# Tuning an antibody against a bacterial MbtH-like protein

Our starting design is an antibody Fv, a heavy and a light variable domain, modelled against a putative MbtH-like protein from bacteria.

Target sequence: MSTREHTAGPRVQVVVNHEEQYSIWPADREPPAGWTPVGVAGPEEECLDWIEAHWTDLRPLSLRRAMGAERVAAP

Starting design: VH: EVQLVQSGAEVKKPGSSVKVSCKASGGNFRYDAISWVRQAPGQGLEWMGGIEIVLGTTNYAQKFQGRVTITADESTSTAYMELSSLRSEDTAVYYCARALFQGTVEPSWGQGTLVTVSS VL: NFMLTQPHSVSESPGKTVTISCTRSSGSITDSTVYWYQQRPGSAPTTVIYRNSRRASGVPDRFSGSIDSSSNSASLTISGLKTEDEADYYCQSKDSSVRELVFGGGTKLTVL

Predicted complex (target, then binder):
């Protein structure tokens, strides 16, 4: 009872887009269009820890693929 | 190193609008969350609103709803805050502050923009 | 939204330790992460602590942040006080349900 309020603050979830970019979103709401839950939810700090551990290349997926195809447009 | 450079000081008349810019360099602007925070003379920090650029969402403090508009231009890495129907109590230093949307990087602050509302 | 309450002022002598509290009025302090900012007179704020206890770049390890869920508060602790630490300090958290930021009222630290 004293350890948790029924009206305690909201929990968050980790969401991902098609470019493998991550963010946090309220756990009790549908993510914005183009974003899908990864299945991780809880206190904000835990979700941020998850993102930090799993999102190691901040470049969008499409850019990573373009660079992995060995062509980068000359400046 | 992330730097935020704001537009210069402004003197405005009551009833007018001001638009302050905040140009980011040294990071990936698209993944940023930009907040606008003001400080009246001798007062504390007051959050006005923010934009989470990649999510495409904006949020405003209830006090400023209807008077503030926050936008961003990814092509120039610049966020904007426009405050309308200015009053003398809107005289303050206006800061932009950057917190990455993934939350793994420390926030950084712009230098501030003094807006003076005077007749 | 909730409020974050800080003492209006604190003071301590050089070389000593000071703790600045930040108490959340409703909901749990652990619902979101806490940040601490330093503001010297005439200057923009700078980040000291982010995500509860992580020091920002260039911040000496004599600065530390902590969370106490039993008192529903966060604390900024500064050991080995120096006169250059004299500044205003603000805590900040987020109301994740409405995605709004909440600042504490600020604490003026005087180093005597």
């Amino acid at each position: 009872m004293s350890t948790r309020e029924h009206t305690a603050g909201p929990r968050v979830q980790v969401v991902v887009n098609h470019e493998e970019q991550y963010s946090i979103w309220p756990a009790d709401r549908e993510p914005p269009a183009g974003w899908t839950p990864v299945g991780v939810a809880g206190p904000e700090e835990e979700c941020l820890d998850w993102i930090e551990a799993h999102w190691t290349d901040l470049r969008p997926l499409s850019l990573r693929r373009a660079m992995g195809a060995e062509r980068v447009a000359a400046p | 190193e992330v730097q935020l450079v704001q537009s210069g000081a402004e003197v405005k008349k009551p009833g007018s609008s001001v638009k302050v810019s905040c140009k980011a360099s040294g990071g990936n602007f698209r993944y940023d969350a930009i907040s606008w925070v003001r400080q009246a003379p001798g007062q504390g920090l007051e959050w006005m609103g923010g934009i989470e650029i990649v999510l495409g969402t904006t949020n405003y403090a209830q006090k400023f709803q209807g008077r503030v508009t926050i936008t961003a231009d990814e092509s120039t890495s610049t966020a904007y805050m426009e405050l309308s129907s200015l009053r003398s109590e809107d005289t303050a230093v206006y800061y932009c502050a950057r917190a990455l949307f993934q939350g793994t990087v420390e926030p950084s602050w712009g230098q501030g923009t003094l807006v003076t509302v005077s007749s | 939204n909730f409020m974050l309450t800080q003492p209006h002022s604190v003071s301590e002598s050089p070389g000593k330790t000071v703790t600045i509290s930040c108490t959340r009025s409703s909901g749990s302090i652990t619902d979101s992460t806490v940040y601490w900012y330093q503001q010297r007179p005439g200057s923009a704020p700078t980040t000291v602590i982010y995500r509860n206890s992580r020091r920002a770049s260039g911040v000496p390890d004599r600065f530390s942040g902590s969370i106490d869920s039993s008192s529903n508060s966060a604390s900024l602790t500064i050991s080995g006080l120096k006169t250059e630490d004299e500044a205003d300090y603000y805590c900040q958290s987020k109301d994740s349900s409405v995605r709004e930021l909440v600042f504490g009222g600020g604490t003026k630290l005087t180093v005597l």

Every structure and binding change here is computed rather than measured. Numbering runs sequentially along each chain, not by an antibody scheme.

The light chain faces an acidic target helix. Light Ser32, Thr33, Lys94 and Ser96 gather around target Glu44, while light Arg51 and Arg54 between them form salt bridges to target Glu45, Asp49 and Glu52. The heavy chain covers a more aromatic surface, including target Tyr22, Trp25, Trp35 and Trp55. Each step mutates the best design so far, which we call the parent.

## Step 1: Heavy Phe101Asp

Q: Is binding preserved in the heavy Phe101Asp variant?

A: No, predicted binding is greatly reduced. In the parent, this CDR-H3 ring rests against target Tyr22 and Ser23. With aspartate, the model cannot place the antibody reliably, perhaps because burying a charge there is costly.

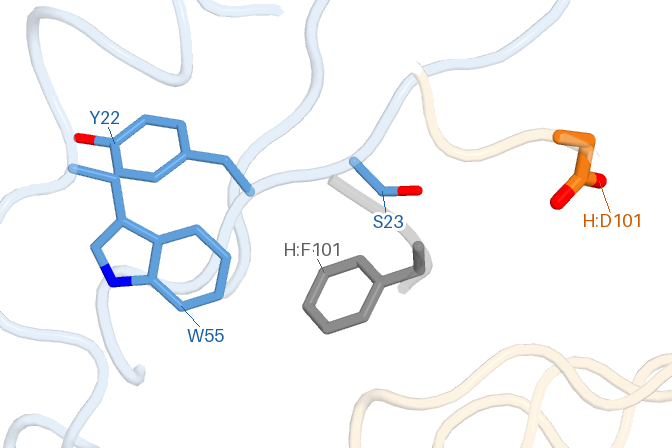
Heavy Phe101Asp near target Tyr22, Ser23 and Trp55, with the old side chain gray, the new one orange and target residues blue. Each close-up shows one of several predicted models, with close polar atoms joined by dashes; the text follows the consensus of the predictions, so the two can differ.

## Step 2: Light Ser96Lys

Q: We need a binder at least as good as the parent. Does light Ser96Lys clear that bar?

A: No, it is predicted to fall far short. This CDR-L3 serine hydrogen-bonds to target Glu44. Lysine might seem a natural partner for glutamate, yet no dependable binding mode emerges. Opposite charge alone is apparently insufficient.

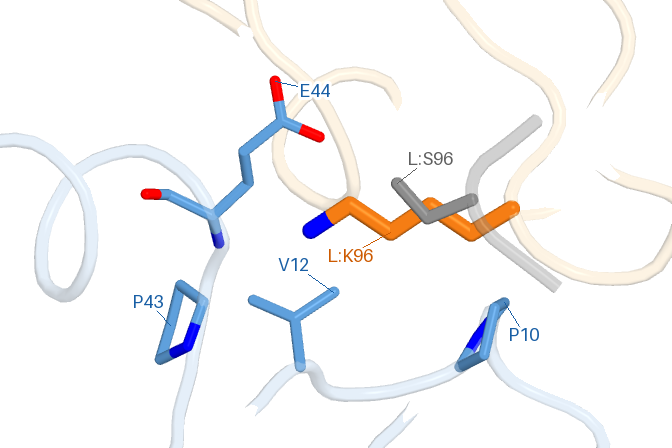
Light Ser96Lys beside target Pro10, Val12, Pro43 and Glu44.

## Step 3: Heavy Phe101Leu

Q: How should we rate heavy Phe101Leu?

A: Neutral, the model suggests, so the parent stays. Leucine gives up the ring's packing and only grazes target Ser23, while light Ser97 slips off target Pro10. Set beside aspartate, this suggests that nonpolar character matters more than the ring.

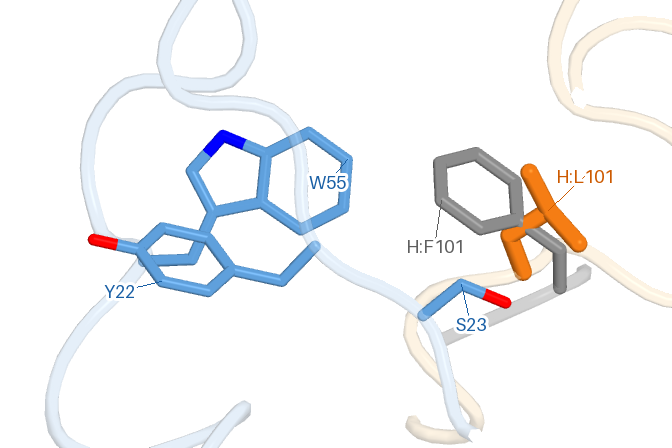
Heavy Phe101Leu with target Tyr22, Ser23 and Trp55.

## Step 4: Light Arg99Tyr

Q: Could light Arg99Tyr weaken the interaction?

A: Yes, weaker binding is expected. The CDR-L3 arginine hydrogen-bonds to the backbone of target Ile24 and lies against Trp25 and Pro26. Tyrosine leaves the placement uncertain; a rigid ring may be unable to copy that flexible reach.

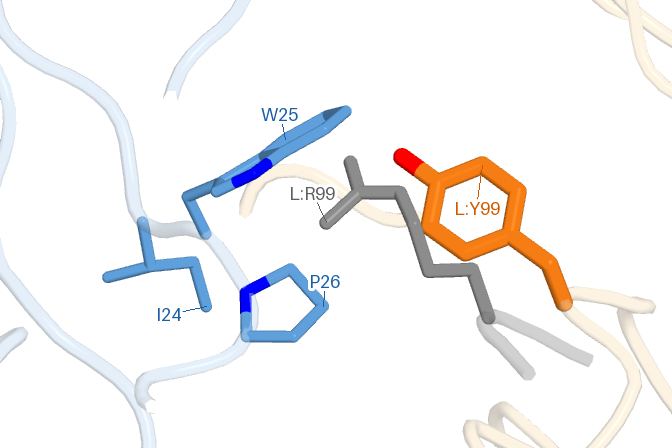
Light Arg99Tyr alongside target Ile24, Trp25 and Pro26.

## Step 5: Mutations in CDR-H3, L1 and L3

Q: Do heavy Gln102Met and Thr104Ile, with light Thr33Phe and Lys94Leu, favour binding or disfavour it?

A: They strongly disfavour it in the model. In the parent, heavy Gln102 touches target Ile51 and Trp55, heavy Thr104 skims the helix, and light Thr33 and Lys94 both bond to target Glu44. No convincing complex forms for the variant. Stripping polar partners from that glutamate is a plausible cause, but we cannot single out one mutation.

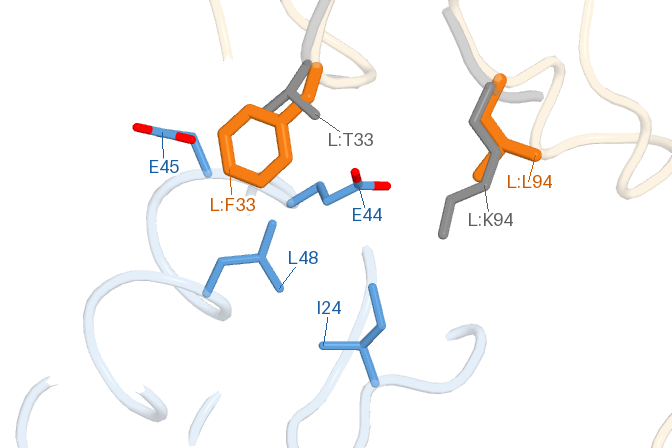
Light Thr33Phe and Lys94Leu near target Ile24, Glu44, Glu45 and Leu48.

## Step 6: Light Ser97Val

Q: Is binding preserved with light Ser97Val?

A: Yes, predicted binding is essentially preserved, and we keep the parent. Valine retains the contact with target Pro10 and the hydrogen bond to target Arg29, which uses the binder's backbone and so should tolerate the swap. Elsewhere, heavy Leu55 picks up target Trp25, while light Arg99 loses its bond to target Ile24.

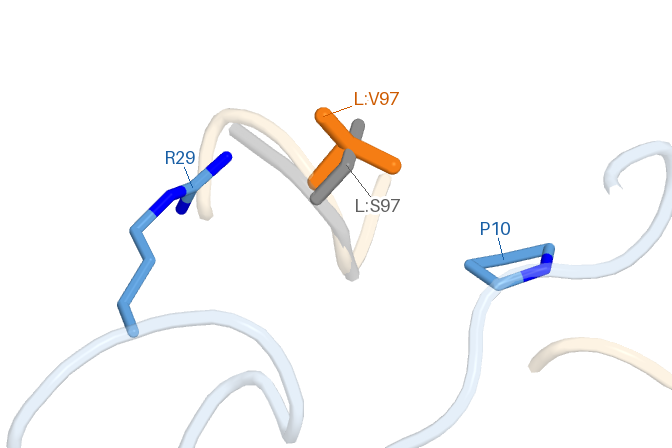
Light Ser97Val with target Pro10 and Arg29.

## Step 7: Heavy Gln102Ile

Q: Is heavy Gln102Ile at least as good as the parent?

A: Yes, it roughly matches the parent in the prediction, without replacing it. Packing against target Ile51 and Trp55 gives way to a faint touch on Leu48, so the glutamine's contacts seem dispensable.

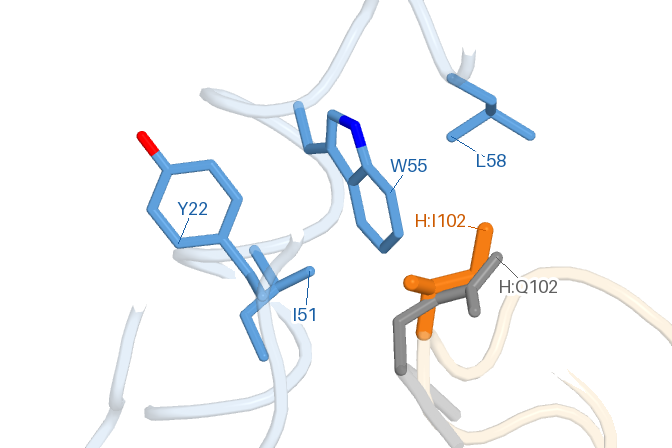
Heavy Gln102Ile among target Tyr22, Ile51, Trp55 and Leu58.

## Step 8: Light Lys94Tyr

Q: How does light Lys94Tyr rate as a modification?

A: Very harmful to binding, the model predicts. The lysine's salt bridge to target Glu44 is removed, and the variant finds no trustworthy fit. Lost charge, added bulk or both could be responsible.

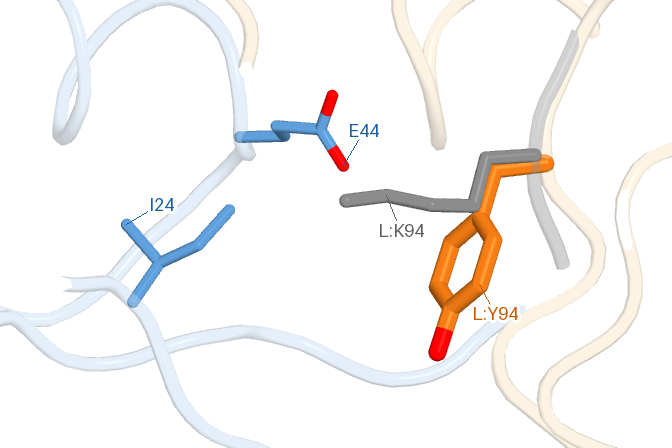
Light Lys94Tyr beside target Ile24 and Glu44.

## Step 9: Heavy Tyr31Leu

Q: Could heavy Tyr31Leu weaken the interaction?

A: Unlikely; it is predicted to strengthen it. The CDR-H1 tyrosine hydrogen-bonds to target Gln21 and leans on Gln21 and Pro60. Leucine instead settles against target Trp55, and this nonpolar pairing may outweigh the lost hydrogen bond. The variant becomes the parent.

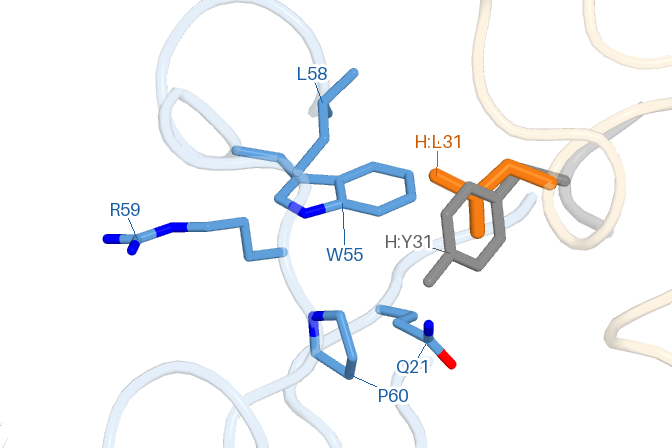
Heavy Tyr31Leu with target Gln21, Trp55, Leu58 and Pro60.

## Step 10: Light Ser96Tyr

Q: Does light Ser96Tyr favour binding or disfavour it?

A: It strongly favours predicted binding, and we carry it forward. In the current parent, the serine only brushes target Val12, Pro26 and Glu44. Tyrosine presses against target Val12, Ile24 and Glu44 and hydrogen-bonds to that glutamate, which also gains a bond from the backbone of light Thr33. A ring with a polar tip seems to suit this mixed surface as lysine does not.

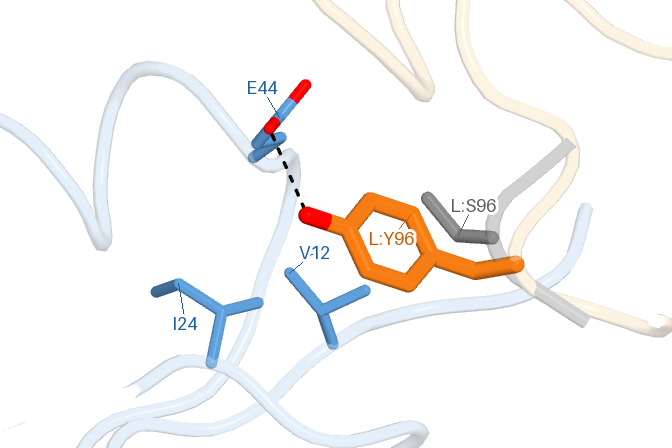
Light Ser96Tyr with target Val12, Ile24 and Glu44.

## Step 11: Mutations in CDR-H2, H3 and L1

Q: Is binding preserved with heavy Ile53Leu, Thr57Ile and Thr104Ile, plus light Thr33Ser?

A: Preserved and improved, by the model's account, so all four enter the parent. Heavy Ile104 lies against target Ile51 and Glu52, where threonine has no lasting contact. Light Ser33 keeps its backbone bond to target Glu44 but moves its side-chain hydrogen bond to Glu45. Heavy position 53 stays clear of the target, and heavy Ile57 loosens the contact with target Trp25.

Among other shifts, light Arg99 bonds to the backbone of target Ile24 but leaves Pro26. A closer fit to the helix may explain the gain, though the credit belongs to the group.

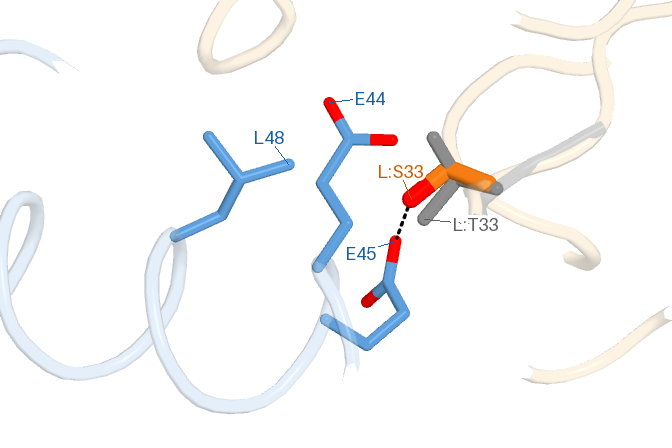
Light Thr33Ser beside target Glu44, Glu45 and Leu48.

## Step 12: Mutations across the light-chain loops

Q: Does a variant with light Ser33Asn, Arg54Tyr, Tyr96Glu and Ser97Asp clear the bar set by the parent?

A: No, its predicted binding falls far short, with no reliable arrangement on the target. The set removes light Arg54's salt bridges to target Asp49 and Glu52, along with the light Tyr96 ring, and adds acids facing an acidic surface. Repulsion and lost packing are reasonable suspects, though we cannot separate them.

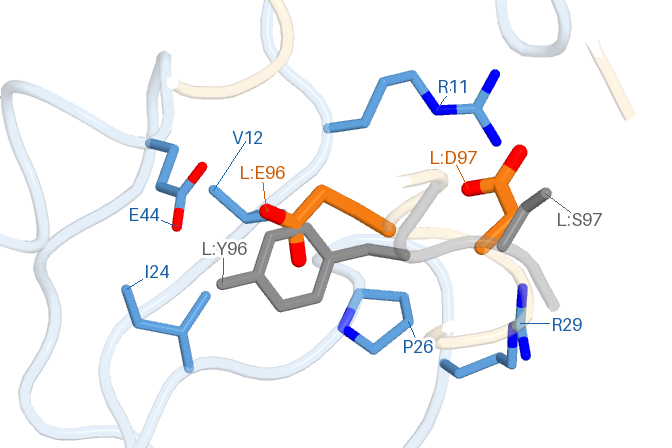
Light Tyr96Glu and Ser97Asp near target Val12, Ile24, Arg29 and Glu44.

## Step 13: Mutations in CDR-H2, L1 and L3

Q: How should we rate heavy Leu55Phe together with light Asp31Ser, Ser33Arg and Lys94Asn?

A: Most likely very harmful, going by the prediction. Heavy Phe55 extends leucine's contacts to target Val15 and Pro32, and light Arg33 forms a salt bridge with target Glu44. But that glutamate loses its bridge to light Lys94 and its backbone bond to light Asp31, and light Tyr96 comes off target Val12. The new contacts apparently cannot make up for the disturbed network.

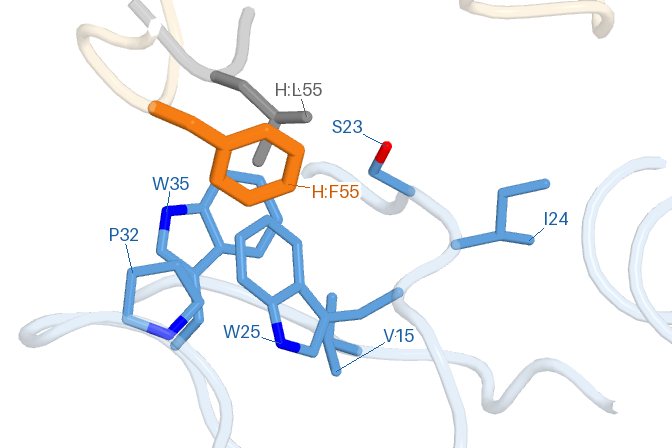
Heavy Leu55Phe among target Val15, Ser23, Trp25, Pro32 and Trp35.

## Step 14: Light Tyr96Val

Q: Could light Tyr96Val weaken the interaction?

A: Yes, the model expects it to. Valine still touches target Val12 but loses Ile24 and Glu44, hydrogen bond included. Tyrosine's advantage therefore seems to involve its reach and hydroxyl as well as its nonpolar surface.

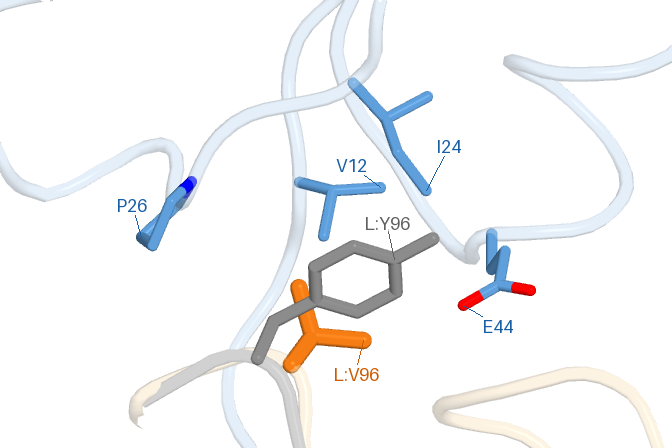
Light Tyr96Val with target Val12, Ile24, Pro26 and Glu44.

## Step 15: Light Ser33Arg

Q: Does light Ser33Arg alone favour binding or disfavour it?

A: It heavily disfavours predicted binding, although arginine forms salt bridges with target Glu44 and Glu45. Look at the neighbours: light Asp31 loses its backbone bond to target Glu44, light Arg51 its packing against target Glu45, and light Arg54 its bridge to target Asp49. A long side chain probably crowds a spot where serine and threonine fit.

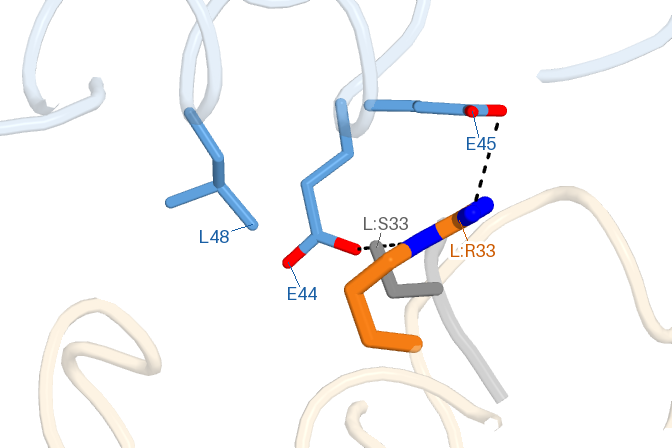
Light Ser33Arg beside target Glu44, Glu45 and Leu48.

## Step 16: Mutations in CDR-H1 and the light-chain loops

Q: Is binding preserved with heavy Leu31Tyr and light Ser33Ala, Arg51Lys and Arg99Gln?

A: No, computed binding is reduced. Heavy Tyr31 keeps contact with target Trp55 and Leu58 and bonds to the latter's backbone. However, light Ala33 and Lys51 both let go of target Glu45, light Gln99 loses the bond to target Ile24, and light Lys94 parts from target Glu44. These polar losses may outweigh a new hydrogen bond from light Asn52 to target Glu45.

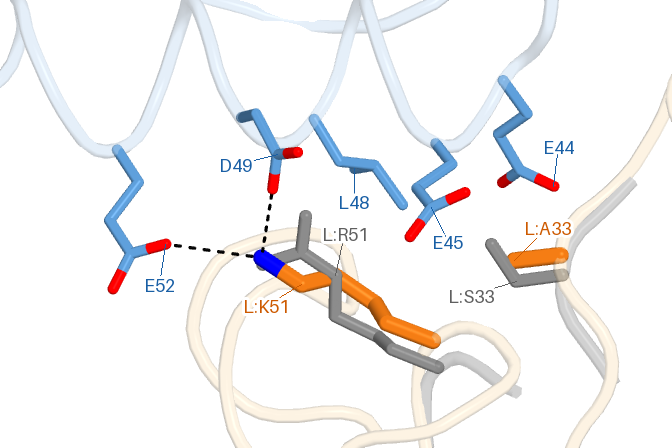
Light Arg51Lys and Ser33Ala along target Glu44, Glu45, Leu48, Asp49 and Glu52.

## Step 17: Heavy Val54Tyr

Q: Is heavy Val54Tyr at least as good as the parent?

A: No, it is predicted to fall short. This CDR-H2 position keeps its contact with target Trp35 and adds Gln21. Heavy Ile104 also reaches target Trp55, and light Asp31 pairs with target Arg11. These contacts do not explain the decline.

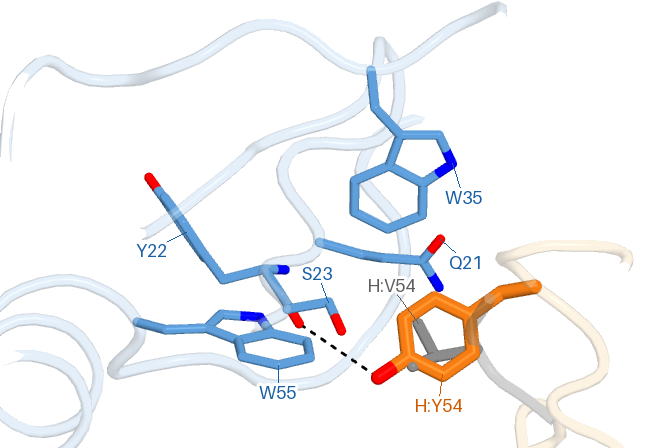
Heavy Val54Tyr near target Gln21, Tyr22, Ser23, Trp35 and Trp55.

## What this target wants

The best design is the parent from step 11, predicted to bind far better than the start. It carries heavy Tyr31Leu, Ile53Leu, Thr57Ile and Thr104Ile, with light Thr33Ser and Ser96Tyr.

Final design: VH: EVQLVQSGAEVKKPGSSVKVSCKASGGNFRLDAISWVRQAPGQGLEWMGGIELVLGITNYAQKFQGRVTITADESTSTAYMELSSLRSEDTAVYYCARALFQGIVEPSWGQGTLVTVSS VL: NFMLTQPHSVSESPGKTVTISCTRSSGSITDSSVYWYQQRPGSAPTTVIYRNSRRASGVPDRFSGSIDSSSNSASLTISGLKTEDEADYYCQSKDYSVRELVFGGGTKLTVL

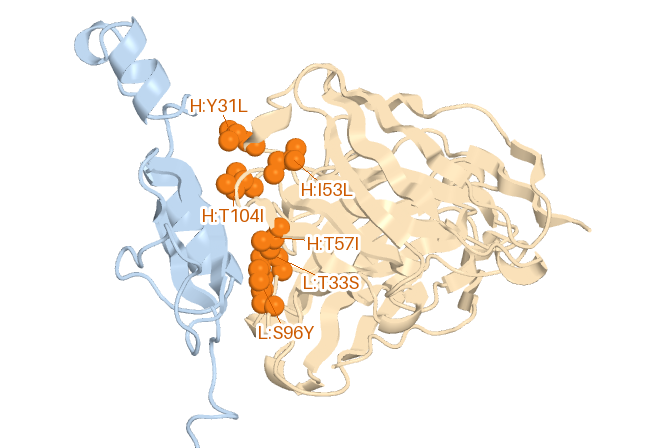
The final complex, with the target pale blue, the binder pale orange and side chains that differ from the start as orange spheres.

At the target's acidic helix, the predictions favour well-placed positive charges: light Lys94 facing target Glu44, and light Arg51 and Arg54 covering target Glu45, Asp49 and Glu52. They also favour a small polar residue at light 33, a tyrosine at light 96 spanning target Val12, Ile24 and Glu44, and an arginine at light 99 reaching the target's backbone.

On the heavy chain, they favour nonpolar side chains of moderate size, with Leu31 against target Trp55 and Val54 against target Trp35. Heavy Leu55 and Ile104 add packing, though neither is tested alone, and heavy 101 accepts phenylalanine or leucine.

They argue against aspartate at heavy 101, lysine at light 96, arginine at light 33, and tyrosine at heavy 54, light 94 or light 99. Above all, they favour keeping the network around target Glu44 and Glu45 intact, even when a mutation offers new contacts of its own.